Designing a nanobody against the tryptophan-lined end of profilin-1

The target is profilin-1 from the fish genus Osmerus, a small protein best known for binding actin. The binder, a nanobody, covers a patch where the two ends of the target chain meet. G3, W4 and W7 come from a helix near the start, K138, K141 and A142 from a helix near the end, and W35 from a strand, while S2, M112, G143 and Y144 lie in loops. It is a largely greasy, aromatic surface with exposed backbone at its edges. The structures and binding effects described here are all computed predictions; nothing was measured.

Target sequence: MSGWDGWLSNLMGDENNGLQEGAIVGHTPGQESVWVASPVGTLGKITVAEIKMLVGKDRSPLFSGALTVGGVKCTTLRDALLSEDVKTLDLKTKVYDGQPDTFGISIAKTPMALIICKGQKDTHGGVLNKRVSELAEKLQKAGY

Starting nanobody: EVQLVESGGGLVQAGGSLRLSCVASGITISNNLTAWYRQPPGNERDWVATIIGSIPAYADSVKGRFTVSRDNAKNTLYLQMNSLEPEDTATYYCWDLKEDIWGQGTLVTVSS

Modelled complex:
């Protein structure tokens, strides 16, 4: 059990909160990795290449249809990830074989980490954005 | 009883090194948020370093000079301090978020 499990639990909260999975990943150049993720789902499969694309200064790949998160193609709804003020990114998954539903994904950035959550079907994007933003604030205050 | 006990402080010349230890009892530090802070004379406590799991984070003023680590078998948090400067003079404390407790501190004095 890693100390990151407690942080993931804080992100996910209580049952019936409209989230299906979460993750915390490092984005430091050369040290990109998944620090913790829900044991079931796709966020634990996030790759170094995906992390680099998410935090890259060139934002155009996020809008060209090339973006995947955990191997799942996503549409970018709103990109303020590199903003000094907002620091969040809101996405929607695209359908794929065996998954006819789409789900929201919100991501918040700290100096060292991305805090990521994926909603259940029909969960409002504002809920997702708020949860990642609040945990990101706490993690940044701990020095991350 | 939950306790954190710091040790390893002392007087050292600028450019020198020290290794601080924080031994915990009553809690398991590998499962907790554990951090080093320091309090320079006459000043407030400043954050130095945190380690969550195997991922450390450092204040800008100590990056590249200090290393935080943990020995789970000894339930001990370490702070390796290299290239010490007079500005590093402080009482160093370890802190655990989960229990919200501090050690009693260990004084580090860096002479010029």
């Amino acid at each position: 059990m890693s100390g990151w499990d407690g942080w993931l639990s804080n992100l996910m909260g209580d049952e019936n909160n409209g989230l299906q999975e979460g993750a915390i990943v490092g984005h430091t150049p050369g040290q990109e990795s998944v620090w913790v993720a829900s044991p079931v789902g796709t966020l634990g499969k996030i790759t170094v290449a995906e992390i680099k694309m998410l935090v890259g200064k060139d934002r155009s790949p996020l809008f060209s249809g090339a973006l995947t998160v955990g191997g799942v193609k996503c549409t970018t709804l709103r990109d303020a990830l590199l903003s000094e003020d907002v620091k969040t990114l809101d996405l929607k998954t695209k359908v794929y074989d065996g998954q006819p539903d789409t789900f929201g994904i919100s991501i918040a950035k700290t100096p060292m980490a991305l805090i990521i959550c994926k909603g259940q079907k029909d969960t409002h994007g504002g809920v997702l954005n708020k949860r990642v933003s609040e945990l990101a604030e706490k993690l940044q205050k701990a020095g991350y | 009883e939950v306790q954190l006990v710091e040790s390893g402080g002392g007087l050292v010349q600028a450019g020198g090194s020290l290794r601080l230890s924080c031994v915990a009892s009553g809690i398991t530090i590998s499962n907790n948020l554990t951090a080093w802070y320091r309090q320079p004379p006459g000043n407030e406590r400043d954050w130095v370093a945190t380690i969550i799991g195997s991922i450390p984070a450092y204040a800008d003023s100590v990056k590249g000079r200090f290393t935080v680590s943990r020995d789970n078998a000894k339930n001990t948090l370490y702070l390796q301090m290299n290239s010490l400067e007079p500005e590093d003079t402080a009482t160093y404390y370890c802190w655990d978020l989960k229990e919200d407790i501090w050690g009693q501190g260990t004084l580090v004095t860096v002479s010029s």

Numbering is sequential along each chain. At the start, the binder's second CDR loop does most of the work. I52 packs against G3, W4, W7 and Y144, and its backbone hydrogen-bonds to W4 and Y144. I55 lies against W4, W35 and Y144, with a backbone hydrogen bond to Y144. T50 reaches the backbone of A142 with its side chain. A57 and the framework residue W47 pack near G143.

The first candidate makes two changes in the second CDR: I to V at position 52 and I to F at position 55. It ranks far worse, so the starting design remains the running best. Both isoleucines sit among the target's aromatic residues, and with V and F the model no longer settles on a reliable way of docking. One residue shrinks and the other grows, which may spoil the fit, but the pair can't be separated.

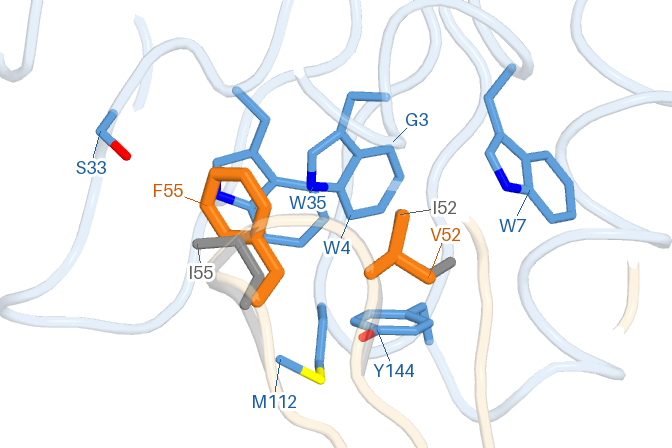
I to V at position 52 and I to F at position 55, laid onto the earlier design's pose, near target residues G3, W4, W7, S33, W35, M112 and Y144; old side chains are gray, new ones orange and target residues blue. In every panel, a dashed line is a polar contact in that particular model; some don't hold up in repeat predictions, and the text doesn't count them.

Next come I to Y at position 52, G to W at 53 and I to M at 55, all in the same loop. Computed binding goes down sharply, and none of the changes is kept. G53 had only grazed W4, while its two neighbors were well packed. The prediction gives no dependable placement for the new side chains. Two much larger aromatics may simply crowd this stretch, though M55 could share the blame.

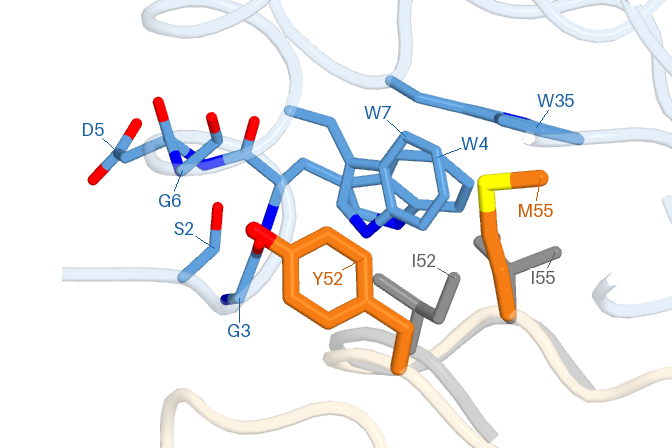
I to Y at position 52 and I to M at position 55, laid onto the earlier design's pose, near target residues S2, G3, W4, D5, G6, W7 and W35.

Another candidate combines N to G at position 31, in the first CDR, with I to L at 52 and G to D at 53. It ranks better and becomes the running best, carrying all three changes. L52 keeps every contact I52 had. D53 now packs on S2, G3 and W4, and its side chain hydrogen-bonds to the backbone of G3 and W4. The binder's L33 also gains W7 and A142, while A57 lets go of G143. The new polar contacts from D53 plausibly help, but the three changes were not tested apart.

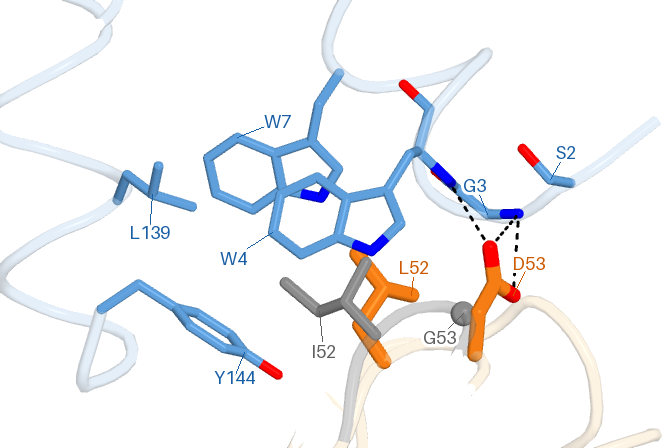
I to L at position 52 and G to D at position 53, near target residues S2, G3, W4, W7, L139 and Y144.

On that background, T becomes S at position 50, D becomes F at 53, and L becomes N at 97, in the third CDR. The candidate ranks far worse, and the running best stands. F cannot replace the hydrogen bonds D53 made to the target's backbone, a likely part of the loss. S keeps a hydroxyl like T's, and L97 had only brushed W7, but with no trustworthy pose their shares stay unknown.

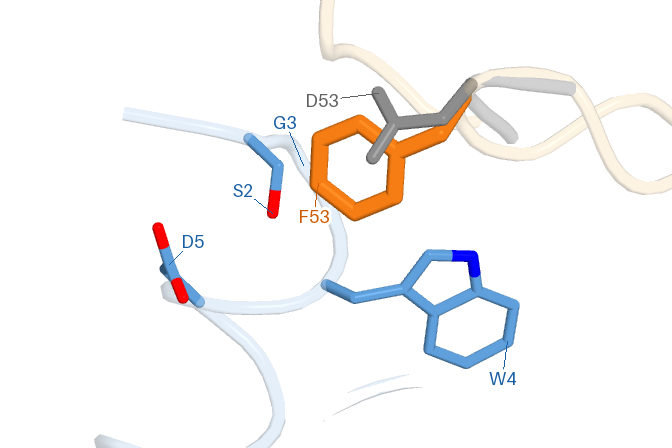
D to F at position 53, laid onto the earlier design's pose, near target residues S2, G3, W4 and D5.

The next set is L to P at position 33, in the first CDR, L to A at 52 and L to F at 97. Computed binding falls a long way, and the running best is unchanged. L33 had packed on W7 and A142, and L52 on G3, W4, W7 and Y144. The predicted complex loses its definition. A is much smaller than L, so it probably leaves the tryptophans poorly covered, though P33 and F97 are not cleared.

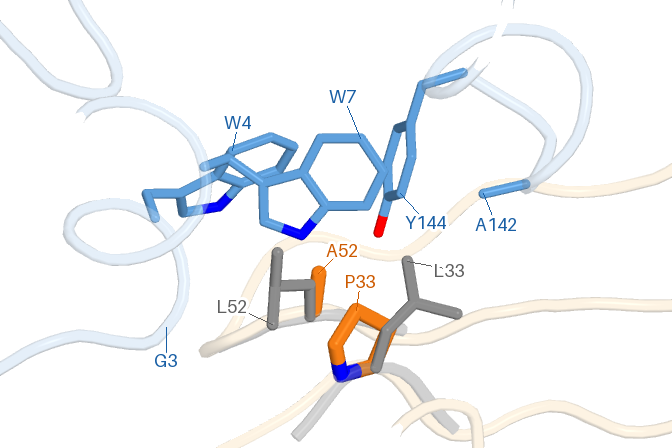
L to A at position 52 and L to P at position 33, laid onto the earlier design's pose, near target residues G3, W4, W7, A142 and Y144.

Now T changes to S at position 50, I to T at 55 and L to K at 97. This candidate also ranks far worse and is dropped. I55 had been a greasy contact for W4, W35 and Y144, whereas T is smaller and more polar, a poor match for that aromatic setting. That is an inference, since the binding arrangement is uncertain and K97 adds a charge near W7 at the same time.

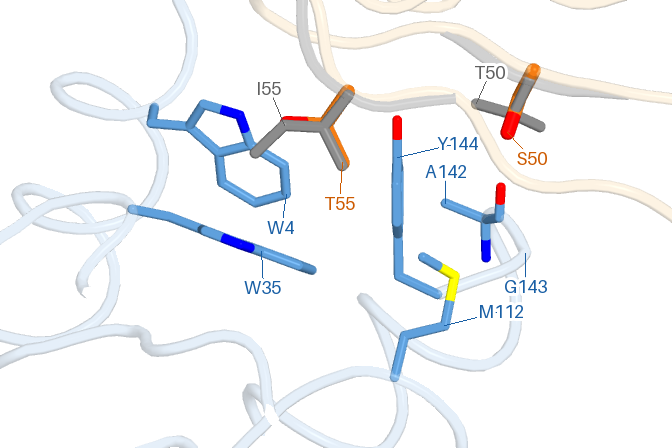
I to T at position 55 and T to S at position 50, laid onto the earlier design's pose, near target residues W4, W35, M112, A142, G143 and Y144.

Two changes follow: T to L at position 34, in the first CDR, and L to Y at position 97. The result ranks better, and both are carried forward. Position 34 has no steady contact with the target before or after. At 97, the light touch of L on W7 becomes real packing by Y, and one aromatic ring against another is a sensible source of gain. L34 may still contribute in a way the contacts don't show.

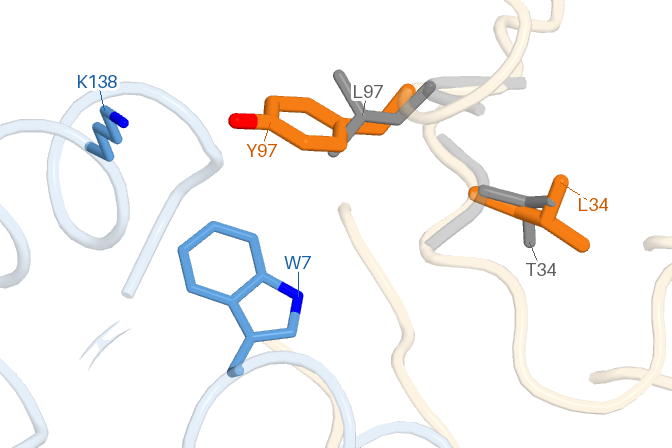
L to Y at position 97 and T to L at position 34, near target residues W7 and K138.

In the second CDR, I becomes W at position 55 and P becomes D at 56. Computed binding drops steeply, and the running best holds. I55 had packed on W4, W35 and Y144, while P56 only skimmed M112 and Y144. The model finds no convincing pose with the new pair. W is far bulkier than I and may not fit, but the charge brought by D56 arrives with it.

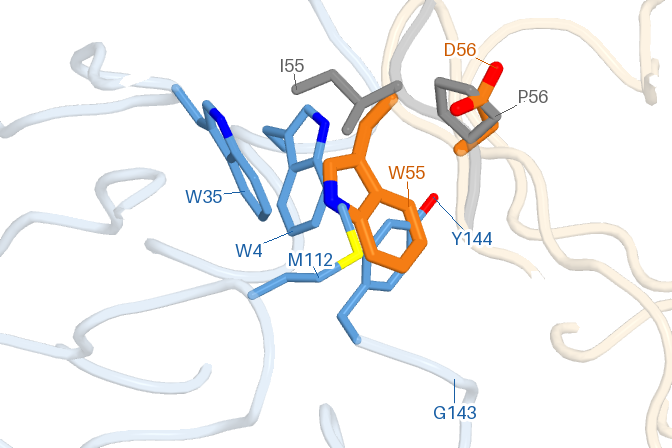
I to W at position 55 and P to D at position 56, laid onto the earlier design's pose, near target residues W4, W35, M112, G143 and Y144.

The following candidate has L to N at position 33 and P to A at position 56. It ranks far worse, and neither change is kept. Here the pose is clear enough to read. A56 makes the same faint contacts as P56, but N33 only grazes W7 and A142, where L33 had packed. L52 also loses W7 and its backbone hydrogen bond to W4, and D53 loses its bond to W4's backbone. A polar N on a greasy patch is the likelier culprit.

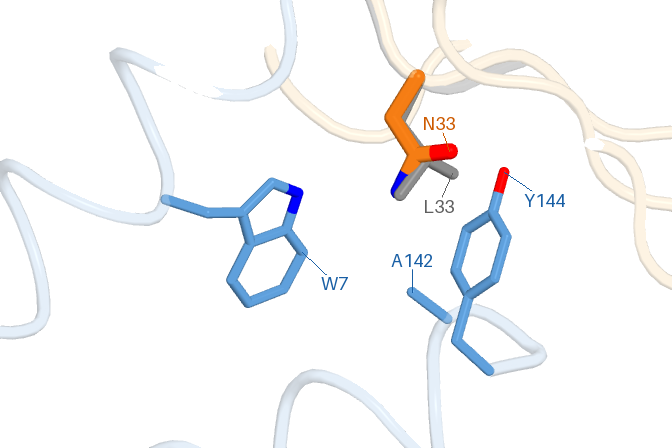
L to N at position 33, near target residues W7, A142 and Y144.

Then G goes to M at position 31, T to V at 50 and Y to F at 97. The candidate ranks worse, though not drastically, and the running best is retained. M31 gains packing on M1, S2 and G3, and F97 stays on W7 and adds A142. V50, however, has no hydroxyl, and the hydrogen bond to A142's backbone is gone. That loss may outweigh the extra greasy contact, although the three changes remain tangled.

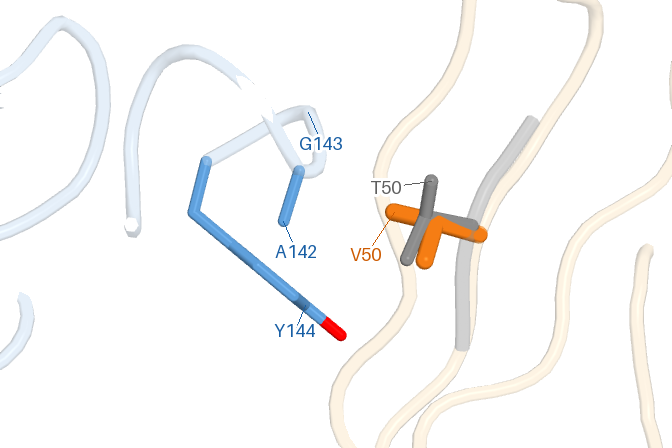
T to V at position 50, near target residues A142, G143 and Y144.

The next pair is D to N at position 53 and Y to L at position 97. Computed binding is much weaker, and the running best stays put. D53 had packed on S2 and W4 and bonded to the backbone of G3 and W4; Y97 had packed on W7. Neither contact can be relied on now. N is close to D in size but lacks its negative charge, which may matter here, while L97 gives up the aromatic ring.

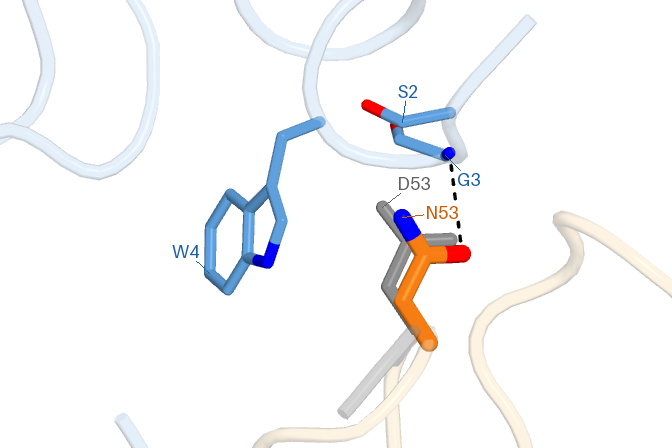
D to N at position 53, near target residues S2, G3 and W4.

T to S at position 28, in the first CDR, is paired with Y to V at position 97. The candidate ranks far worse and is set aside. Position 28 touches nothing steadily in either version. V97 still packs on W7, and the binder's Y37 and W47 even gain hydrogen bonds to the backbone of K141 and A142. But L52 loses W7 and its backbone bond to W4. The smaller, non-aromatic V may let the binder shift off its best footing.

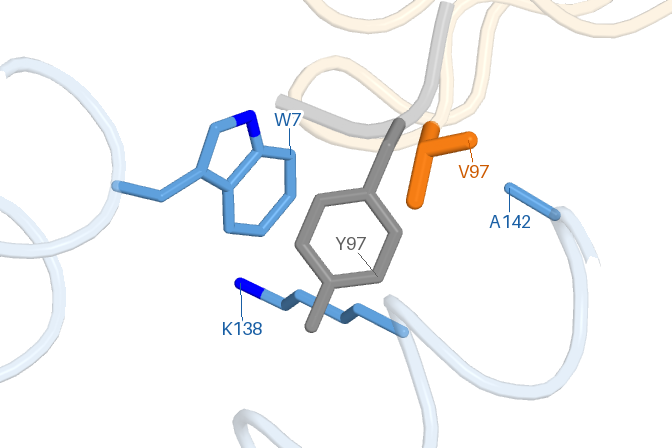
Y to V at position 97, with the old binder laid onto the new pose, near target residues W7, K138 and A142.

Two greasy-for-greasy swaps come next: L to I at position 33 and L to V at position 52. The outcome is a far worse rank, with nothing carried forward. L33 had covered W7 and A142, and L52 had covered G3, W4, W7 and Y144. Once again the docking becomes unreliable. Greasiness is preserved, so shape or size is the likelier issue, with V smaller than L, but the two positions can't be told apart.

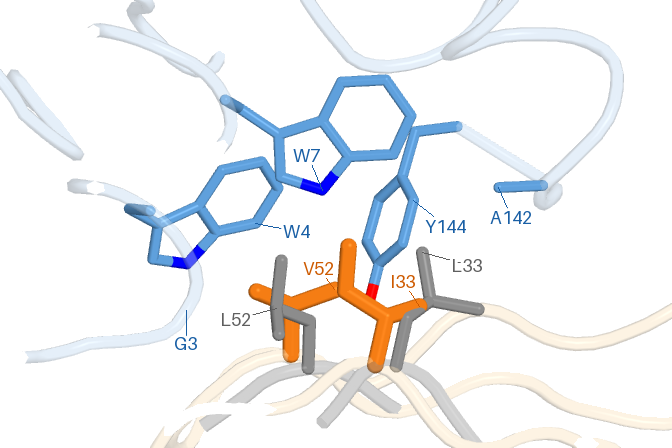
L to V at position 52 and L to I at position 33, near target residues G3, W4, W7, A142 and Y144.

This candidate changes T to S at position 28 and N to H at 32, both in the first CDR, and K to N at 98, in the third. It ranks better and becomes the running best with all three changes. None of these positions has a steady contact with the target, before or after. The contacts therefore don't explain the gain, and any story about it would be a guess.

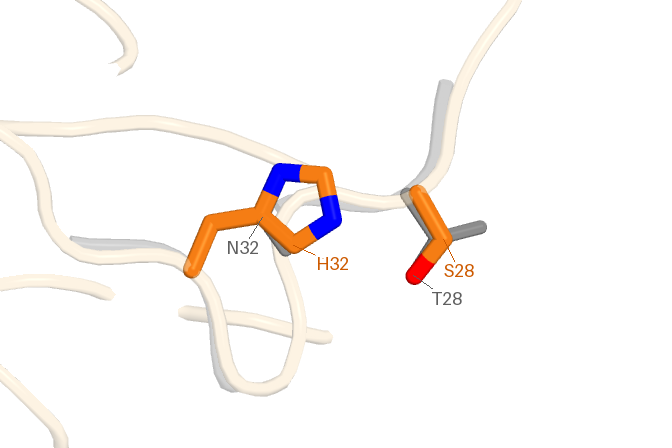
T to S at position 28 and N to H at position 32, with no target residue close enough to be drawn.

From there, T becomes I at position 50, L becomes I at 52 and Y becomes N at 97. The candidate ranks far worse, and the running best is kept. I50 loses the hydrogen bond to A142's backbone, I52 keeps its packing but not its backbone bond to W4, and N97 no longer holds W7. L33 also comes away from W7 and A142. Losing T's hydroxyl and Y's ring together plausibly loosens this whole side.

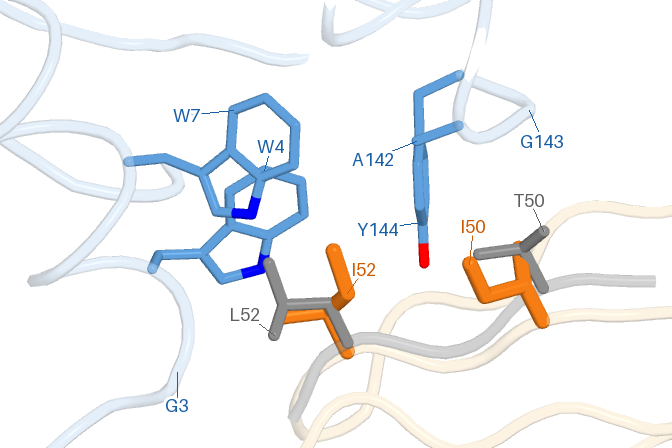
L to I at position 52 and T to I at position 50, near target residues G3, W4, W7, A142, G143 and Y144.

The overall best is therefore the candidate with S28, H32 and N98, built on G31, L34, L52, D53 and Y97. It ranks far better than the starting design, and its predicted interface is confident.

Best design: EVQLVESGGGLVQAGGSLRLSCVASGISISGHLLAWYRQPPGNERDWVATILDSIPAYADSVKGRFTVSRDNAKNTLYLQMNSLEPEDTATYYCWDYNEDIWGQGTLVTVSS

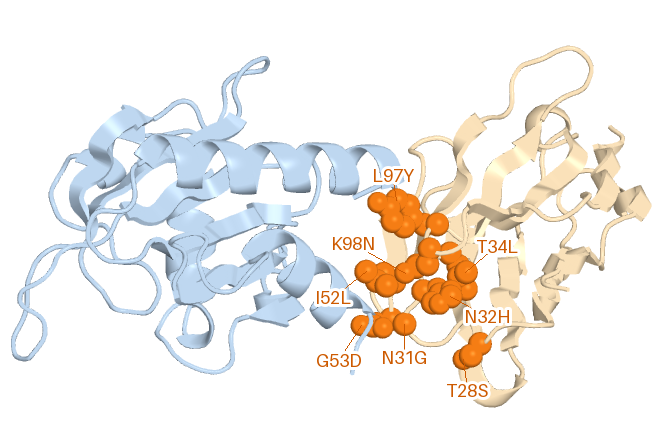
The whole complex, with the target pale blue, the binder pale orange, and the side chains that differ from the start shown as orange spheres.

What does this target want from a binder? The predictions favor a greasy, well-fitted core with a few precise polar contacts around it. Position 52 wants a mid-sized greasy side chain: L serves in the best design and I served at the start, while V, A and Y appear only in candidates that fell far behind. Position 33 favors L against W7 and A142; P, I and N all came with large losses, and N is the most clearly implicated. Position 55 favors I, since F, M, T and W all sat in failing combinations.

The polar contacts are just as specific. D at position 53 suits the exposed backbone of G3 and W4, and W, F and N there never accompanied a gain. T at position 50 pairs a small greasy surface with a hydroxyl that reaches A142's backbone; V and I lose that bond, and S, tried only alongside other changes, did no better. Position 97 favors Y against W7, although F kept that contact in a candidate that fell less far.

What to avoid, then, is bulk or polarity pushed into the greasy core, and trading a hydrogen bond for more greasy contact. Most changes were tested in groups, so these are leanings rather than proofs. And the gain that came with positions 28, 32 and 98 is a reminder that residues away from the interface can matter in ways the contacts don't reveal.